Student: What is the starting design, and how does it sit on its target?

Tutor: It is an 88-residue minibinder against a DUF4267 domain-containing protein from Pseudogymnoascus. Every structure and binding outcome here comes from a computational model, with nothing measured in an assay.

Student: Here is the target: MFSLRHLPPLVVATGMGLGGTMPFFSPSRAMTTFGLPPSLADNPAAQVLMTIMAGRNIALGAAIWLLYLQGKLSSVDTVLGCVGIVGLLDGWVCWREGVIGTAWFRAANGLFFGGWGVLGMTAGRGR

And here is the starting binder: SSPKYRLLFVYIIHQIILKRIIIALKKEADDGDDDDDIDIVIRFIKIFDKVVTKFFYKRYKKRKEEDGGDEEDDKIIKIVKIIQKLLF

Structure prediction before any mutation:
Amino acid sequence: MFSLRHLPPLVVATGMGLGGTMPFFSPSRAMTTFGLPPSLADNPAAQVLMTIMAGRNIALGAAIWLLYLQGKLSSVDTVLGCVGIVGLLDGWVCWREGVIGTAWFRAANGLFFGGWGVLGMTAGRGR
Amino acid sequence: SSPKYRLLFVYIIHQIILKRIIIALKKEADDGDDDDDIDIVIRFIKIFDKVVTKFFYKRYKKRKEEDGGDEEDDKIIKIVKIIQKLLF
């Protein structure tokens, strides 16, 4: 049965799945949107790195949806906790590139969704 | 420091996190009665990652033929292949 506490994992899963498609259509634009300089955005090796990581975001987003539909809510929380670490890493990268607004946004999402998973909020272990 | 190597570092950490997710899900599958359901998700993640990675290695090769190779870029791609093989 659907609950409001199930919503944050589904929101992030949808965002990862949709956001991960961007490099497949425009790798250089996806990289400049991430906060990387244009010379790196046009680099073939950097594009491979970015698109491999984006493909993993799609896979993880789909995995969260599949686990949720299977009723494996503790597994959703496990994946979400690990995804939070990814968000913190992404925030650090944006901060190092000088994109403070994006860095704060990614770090805040990482803490919120990561904390959600670590506390078992989707499965309801905390209450 | 070089933005290319910073991105490579991020890739390496993403790879490690993905492996930990797969290990954690496998443990949950072994603990539960419905381990086939979680194993399907694990298999999907592995297959999807392999297919996407292979597709973009081919794209890299095409760009290299057209624009000429760069030794630093070739080194970065070699490292990616080694890490992906080691962690899976």

Which parts meet?

Tutor: The binder's three helices lie against a largely helical, hydrophobic surface. The first runs along target Leu49, Met53, Val86 and Leu89, passing the charged Arg56 and Asp90. The second covers the target from Gln70 back to Pro44, and the third rests near target Ala45. Each step is compared with the current lead, the best design so far.

Student: What happens with binder tyrosine 11 to glutamine and arginine 59 to methionine?

Tutor: The modelled interface deteriorates sharply, leaving no reliable pose. Tyr11 lies against target Leu49 and Met53, while Arg59 only grazes Phe24 and Pro27. Losing an aromatic ring on that hydrophobic patch is a plausible cause, but the mutations are not tested separately.

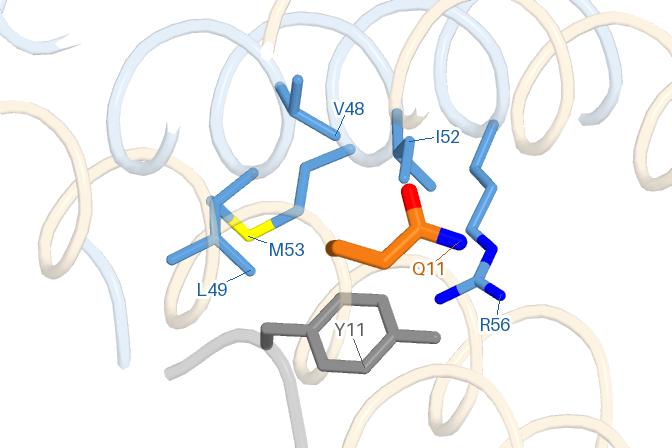
Tyrosine 11 to glutamine, overlaid on the earlier pose near target Leu49 and Met53, with the old side chain gray, the new one orange and target residues blue. These views use one predicted model apiece and draw its polar contacts as dashes; the text goes by what most predictions agree on, which may be fewer bonds.

Student: And histidine 14 to glutamine?

Tutor: Predicted binding is essentially unchanged. His14 touches target Met53 and Val86 and hydrogen-bonds to Asp90. Glutamine keeps Met53 and meets Arg56 instead of the others, so that hydrogen bond seems dispensable.

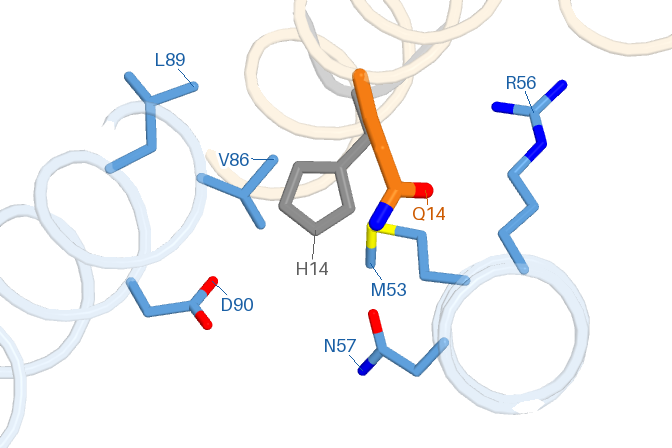
Histidine 14 to glutamine, with target Met53, Arg56, Val86 and Asp90.

Student: What about tyrosine 57 to phenylalanine with tyrosine 60 to histidine?

Tutor: The modelled interaction is about as strong as before. Phe57 keeps target Val48 and adds Ile52, while His60 keeps Pro44 and Val48 but loses Ala45. Both remain rings on a nonpolar surface, which may explain the tolerance.

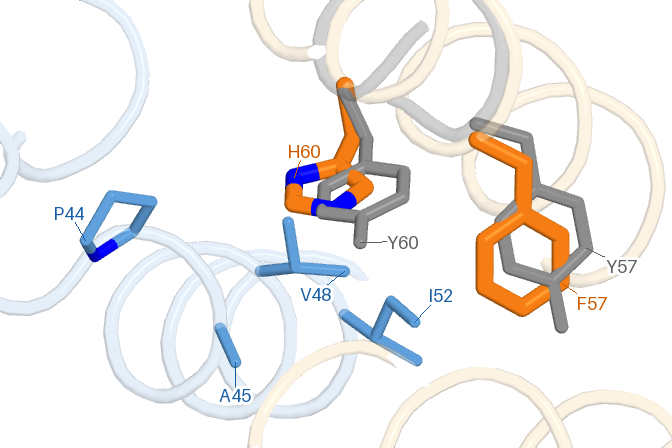
Tyrosine 57 to phenylalanine and tyrosine 60 to histidine, with target Pro44, Ala45, Val48 and Ile52.

Student: Aspartate 37 to serine?

Tutor: The modelled interface holds steady. Either residue touches target Gln70 and makes a backbone hydrogen bond with it, which need not depend on the side chain.

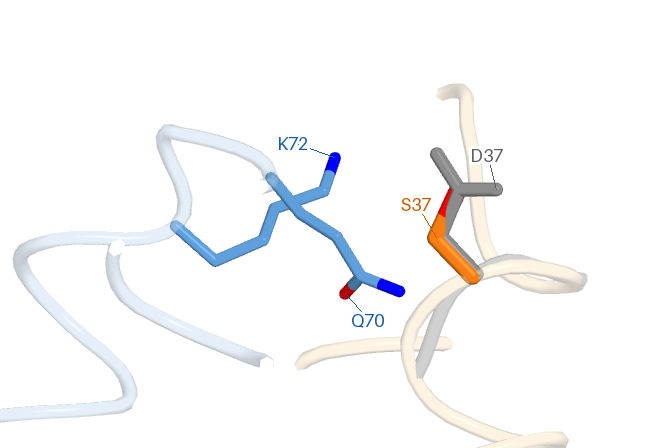
Aspartate 37 to serine, with target Gln70 and Lys72.

Student: How does valine 10 to serine fare?

Tutor: It makes little difference to predicted binding. Valine touches target Met53, Leu89 and Val93, and the smaller serine reaches only Leu89. Valine's extra hydrophobic contact apparently contributes little.

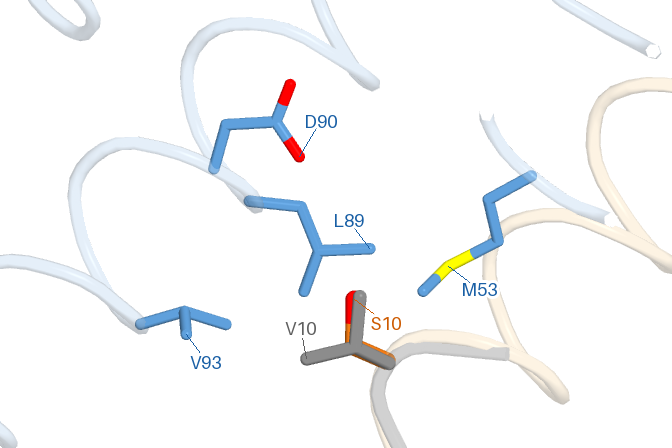
Valine 10 to serine, with target Met53, Leu89 and Val93.

Student: And leucine 18 to glutamate?

Tutor: Predicted binding stays level. Glutamate lies against target Arg56, as leucine does, and adds a salt bridge. Binder Asp49 already pairs with that arginine and now loses its close packing there, so a second acid may add little.

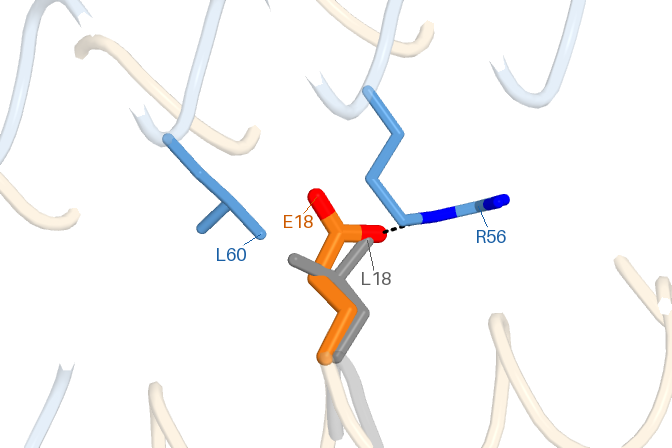
Leucine 18 to glutamate, with target Arg56 and Leu60.

Student: What does valine 10 to lysine do?

Tutor: The design is predicted to bind more tightly, and becomes the current lead. Lysine keeps valine's contacts with target Met53, Leu89 and Val93 and adds a salt bridge to Asp90. Binder His14 now hydrogen-bonds to target Asn57. Since serine changes little here, the gain probably comes from a long hydrocarbon stem delivering a positive charge to the acid.

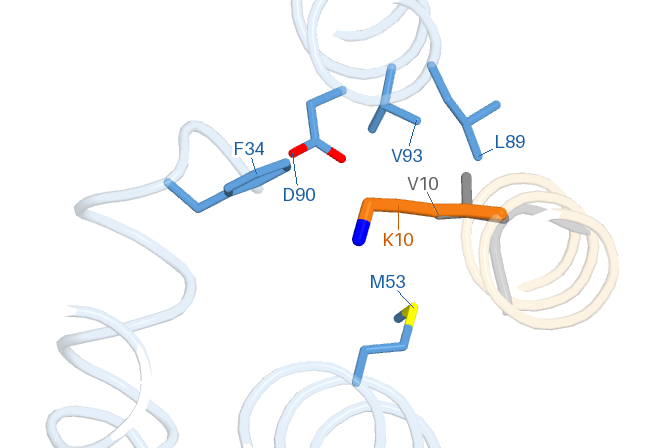
Valine 10 to lysine, with target Met53, Leu89, Asp90 and Val93.

Student: Then histidine 14 to arginine with valine 41 to alanine?

Tutor: The modelled interaction gets weaker. Arg14 forms a salt bridge with target Asp90 but gives up Arg56 and the hydrogen bond to Asn57. Ala41 keeps target Leu67 and loses Ala63 and Leu66. Either crowding positive charge beside binder Lys10 or thinning the hydrophobic contact could be responsible.

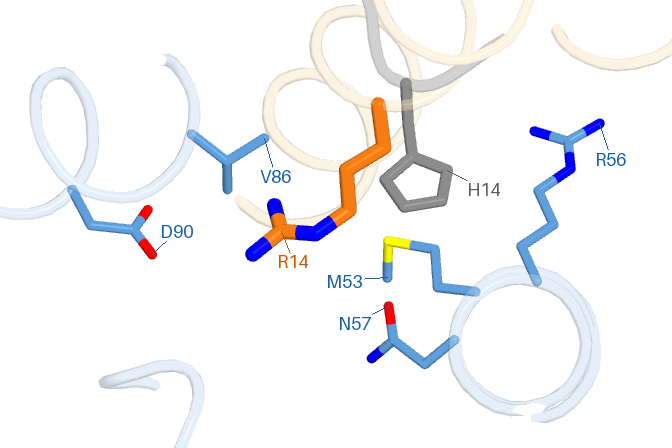
Histidine 14 to arginine, with target Arg56, Asn57 and Asp90.

Student: Isoleucine 21 to tryptophan with phenylalanine 48 to histidine?

Tutor: Predicted binding is greatly reduced, and the model cannot place the binder with confidence. In the current lead, Ile21 sits against target Leu60 and Cys82, and Phe48 covers Gly55, Ile58 and Ala59. Tryptophan may be too bulky for its site, or histidine too polar.

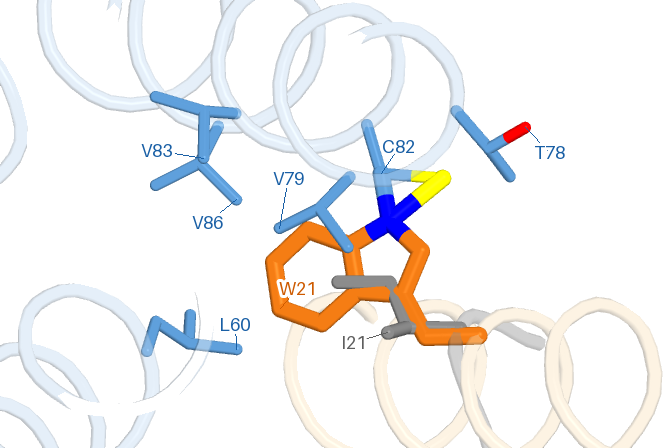
Isoleucine 21 to tryptophan, with target Leu60, Val79 and Cys82.

Student: What about arginine 63 to lysine?

Tutor: The modelled interface is neither better nor worse. Arginine hydrogen-bonds to target Gln47 and the backbone of Asp42, whereas lysine keeps only the contact with Pro44. Those bonds may be worth little because water can replace them.

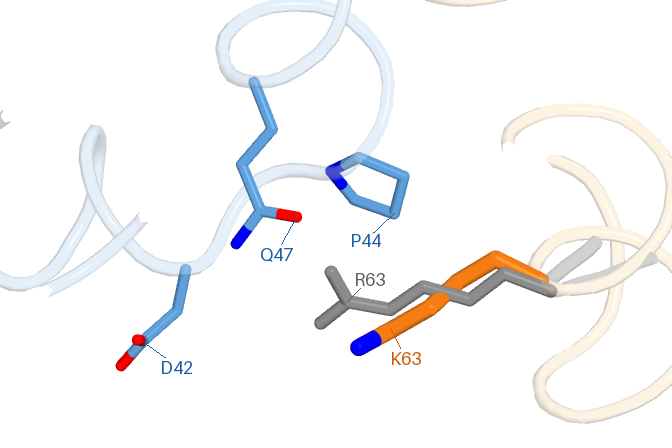
Arginine 63 to lysine, with target Asp42, Pro44 and Gln47.

Student: And leucine 18 to alanine with phenylalanine 48 to alanine?

Tutor: Predicted binding hardly moves. Ala18 keeps target Arg56 but loses Leu60, and Ala48 just brushes Ala59. New contacts, including binder Val52 against target Gly55, may compensate. With the ring at 48 dispensable here, Trp21 looks the likelier cause of the earlier collapse, though alanine does not test histidine's polarity.

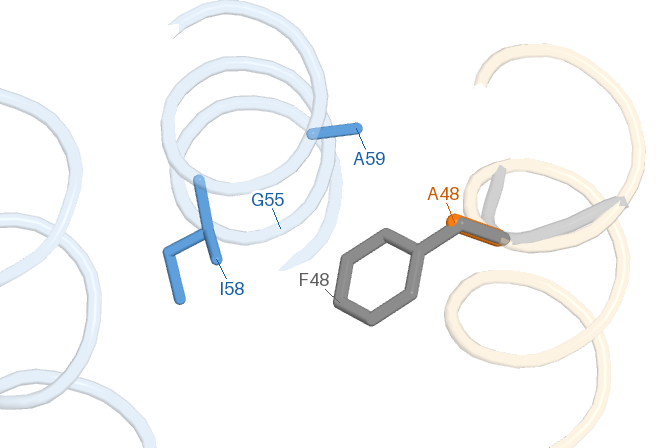
Phenylalanine 48 to alanine, with target Gly55, Ile58 and Ala59.

Student: Arginine 63 to tyrosine?

Tutor: The modelled interaction stays much the same. Like lysine, tyrosine touches target Pro44 without arginine's hydrogen bonds, so this position appears not to need a charge.

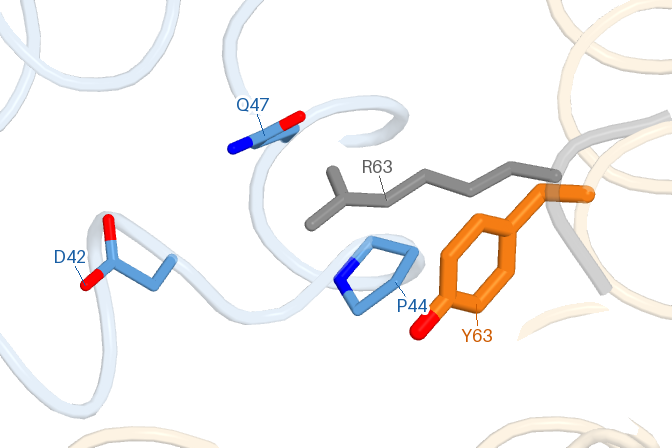
Arginine 63 to tyrosine, with target Asp42, Pro44 and Gln47.

Student: How about proline 3 to alanine with glutamine 15 to threonine?

Tutor: The modelled interface improves, making this the current lead. Pro3 only skims target Leu40 and Glu97, whereas Ala3 settles against Pro37. Thr15 keeps the hydrogen bond to target Arg56 and also presses against it, and binder Leu7 gains target Leu36. The first helix may seat more closely, but neither mutation can be credited alone.

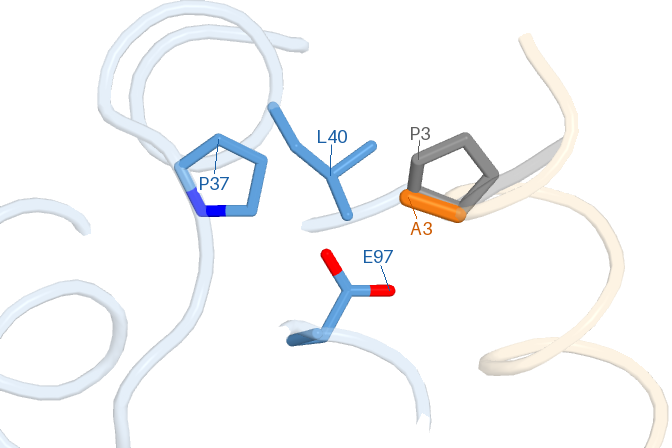
Proline 3 to alanine, with target Pro37, Leu40 and Glu97.

Student: Leucine 25 to valine with glutamate 28 to leucine?

Tutor: This variant is predicted to bind far more weakly. Leu25 reaches target Leu67, Ser75 and Val79, but the shorter valine scarcely meets Val79. Leu28 still touches target Ser75 and Thr78 but cannot hydrogen-bond to their hydroxyls. Binder Leu7 also loses target Leu49 and Met53, suggesting that the disturbance spreads along the helix.

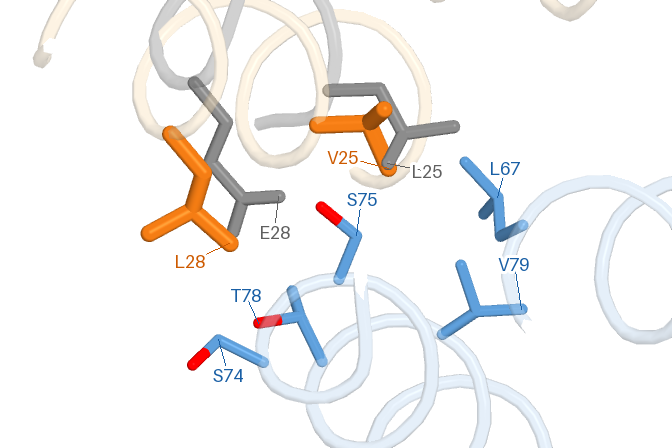
Leucine 25 to valine and glutamate 28 to leucine, with target Leu67, Ser75, Thr78 and Val79.

Student: What follows from lysine 4 to leucine with glutamine 84 to threonine?

Tutor: Predicted binding is reduced. Leu4 keeps target Leu40 and adds Ala46, while Thr84 loses glutamine's faint contact with Arg56. Binder Tyr60 also slips off target Ala45. These small shifts do not clearly explain the decline.

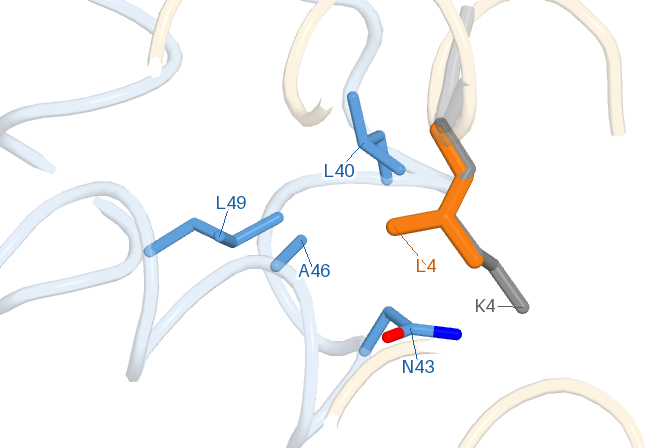
Lysine 4 to leucine, with target Leu40 and Ala46.

Student: And phenylalanine 56 to leucine with isoleucine 76 to valine?

Tutor: The modelled interaction gets stronger, and this becomes the current lead. Leu56 keeps target Thr51 and trades Phe24 for Ile52. Val76 keeps target Ala45 and adds Leu49. Binder Tyr11 also reaches Ile52, and binder Arg59 hydrogen-bonds to the backbone of Phe24. Smaller hydrophobic side chains may let the helices nestle closer, though their separate contributions are unknown.

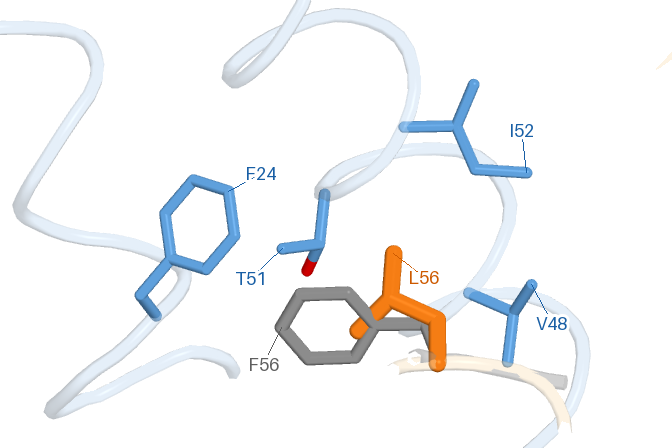
Phenylalanine 56 to leucine, with target Phe24, Thr51 and Ile52.

Student: What about lysine 4 to leucine with arginine 6 to threonine?

Tutor: There is no appreciable change in predicted binding. Leu4 adds target Ala45 and Ala46 to its Leu40 contact. Thr6 stays against target Trp92 and Arg96, exchanging like-charge repulsion with Arg96 for a hydrogen bond, but loses the salt bridge to Glu97. These effects may cancel. Leu4 being tolerated casts suspicion on Thr84 earlier, although the accompanying mutations differ.

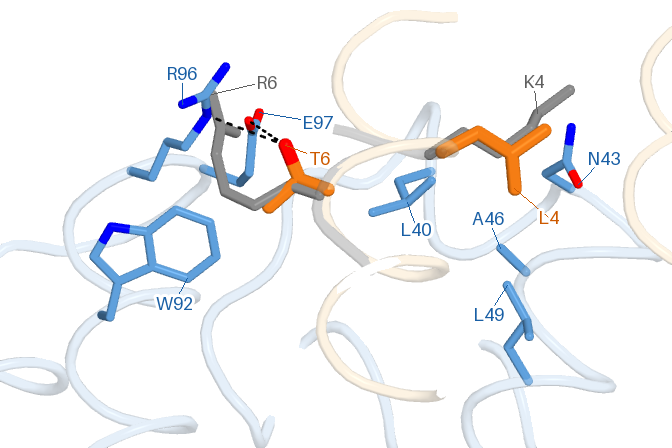
Lysine 4 to leucine and arginine 6 to threonine, with target Leu40, Ala46, Trp92, Arg96 and Glu97.

Student: Serine 2 to proline with aspartate 39 to leucine?

Tutor: Predicted binding is effectively unchanged. Neither position makes lasting contact with the target, before or after.

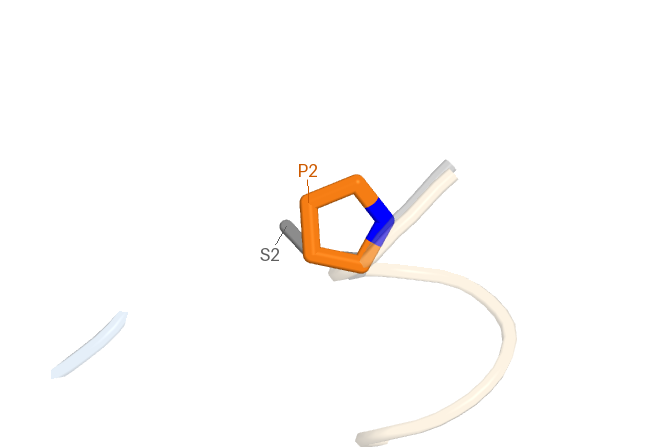
Serine 2 to proline, with no target residue near enough to draw.

Student: Which design comes out best overall?

Tutor: The one carrying proline 3 to alanine, valine 10 to lysine, glutamine 15 to threonine, phenylalanine 56 to leucine and isoleucine 76 to valine. Its modelled interface is confident and far better than the starting one.

Its sequence is: SSAKYRLLFKYIIHTIILKRIIIALKKEADDGDDDDDIDIVIRFIKIFDKVVTKFLYKRYKKRKEEDGGDEEDDKVIKIVKIIQKLLF

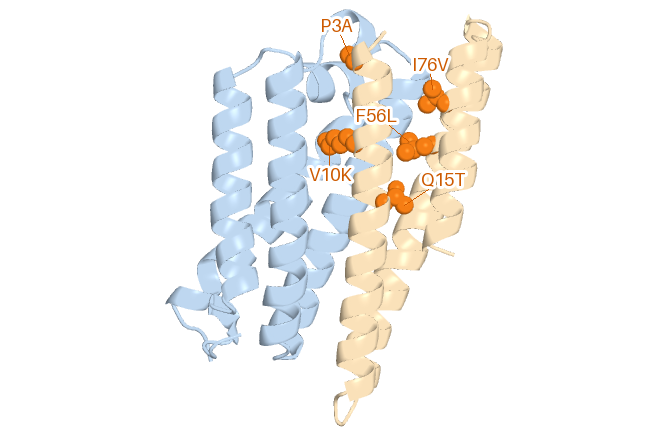
The final complex, with the target pale blue, the binder pale orange and side chains that differ from the start as orange spheres.

Student: So what does this target want from a binder?

Tutor: The predictions favor hydrophobic coverage with well-placed polar partners. The clearest single gain is binder Lys10, which crosses nonpolar residues to reach target Asp90. On evidence from paired mutations, they also favor a small Ala3, a short hydrogen-bonding Thr15 against target Arg56, and modest aliphatic residues at binder 56 and 76, facing target Ile52 and Leu49.

They support keeping binder Tyr11 over target Leu49 and Met53, Ile21 against Leu60 and Cys82, Leu25 against Val79, and Glu28 bonded to Ser75 and Thr78. Each is changed only in a pair, but those pairs bring the largest predicted losses. Binder positions 18, 37 and 63 are more forgiving.

The likely things to avoid are great bulk at binder 21, shortened or polar replacements at 11, 25 and 41, and a nonpolar residue at 28. Extra salt bridges are no guarantee either, as the variants adding one to an already paired Arg56 or Asp90 show no predicted gain.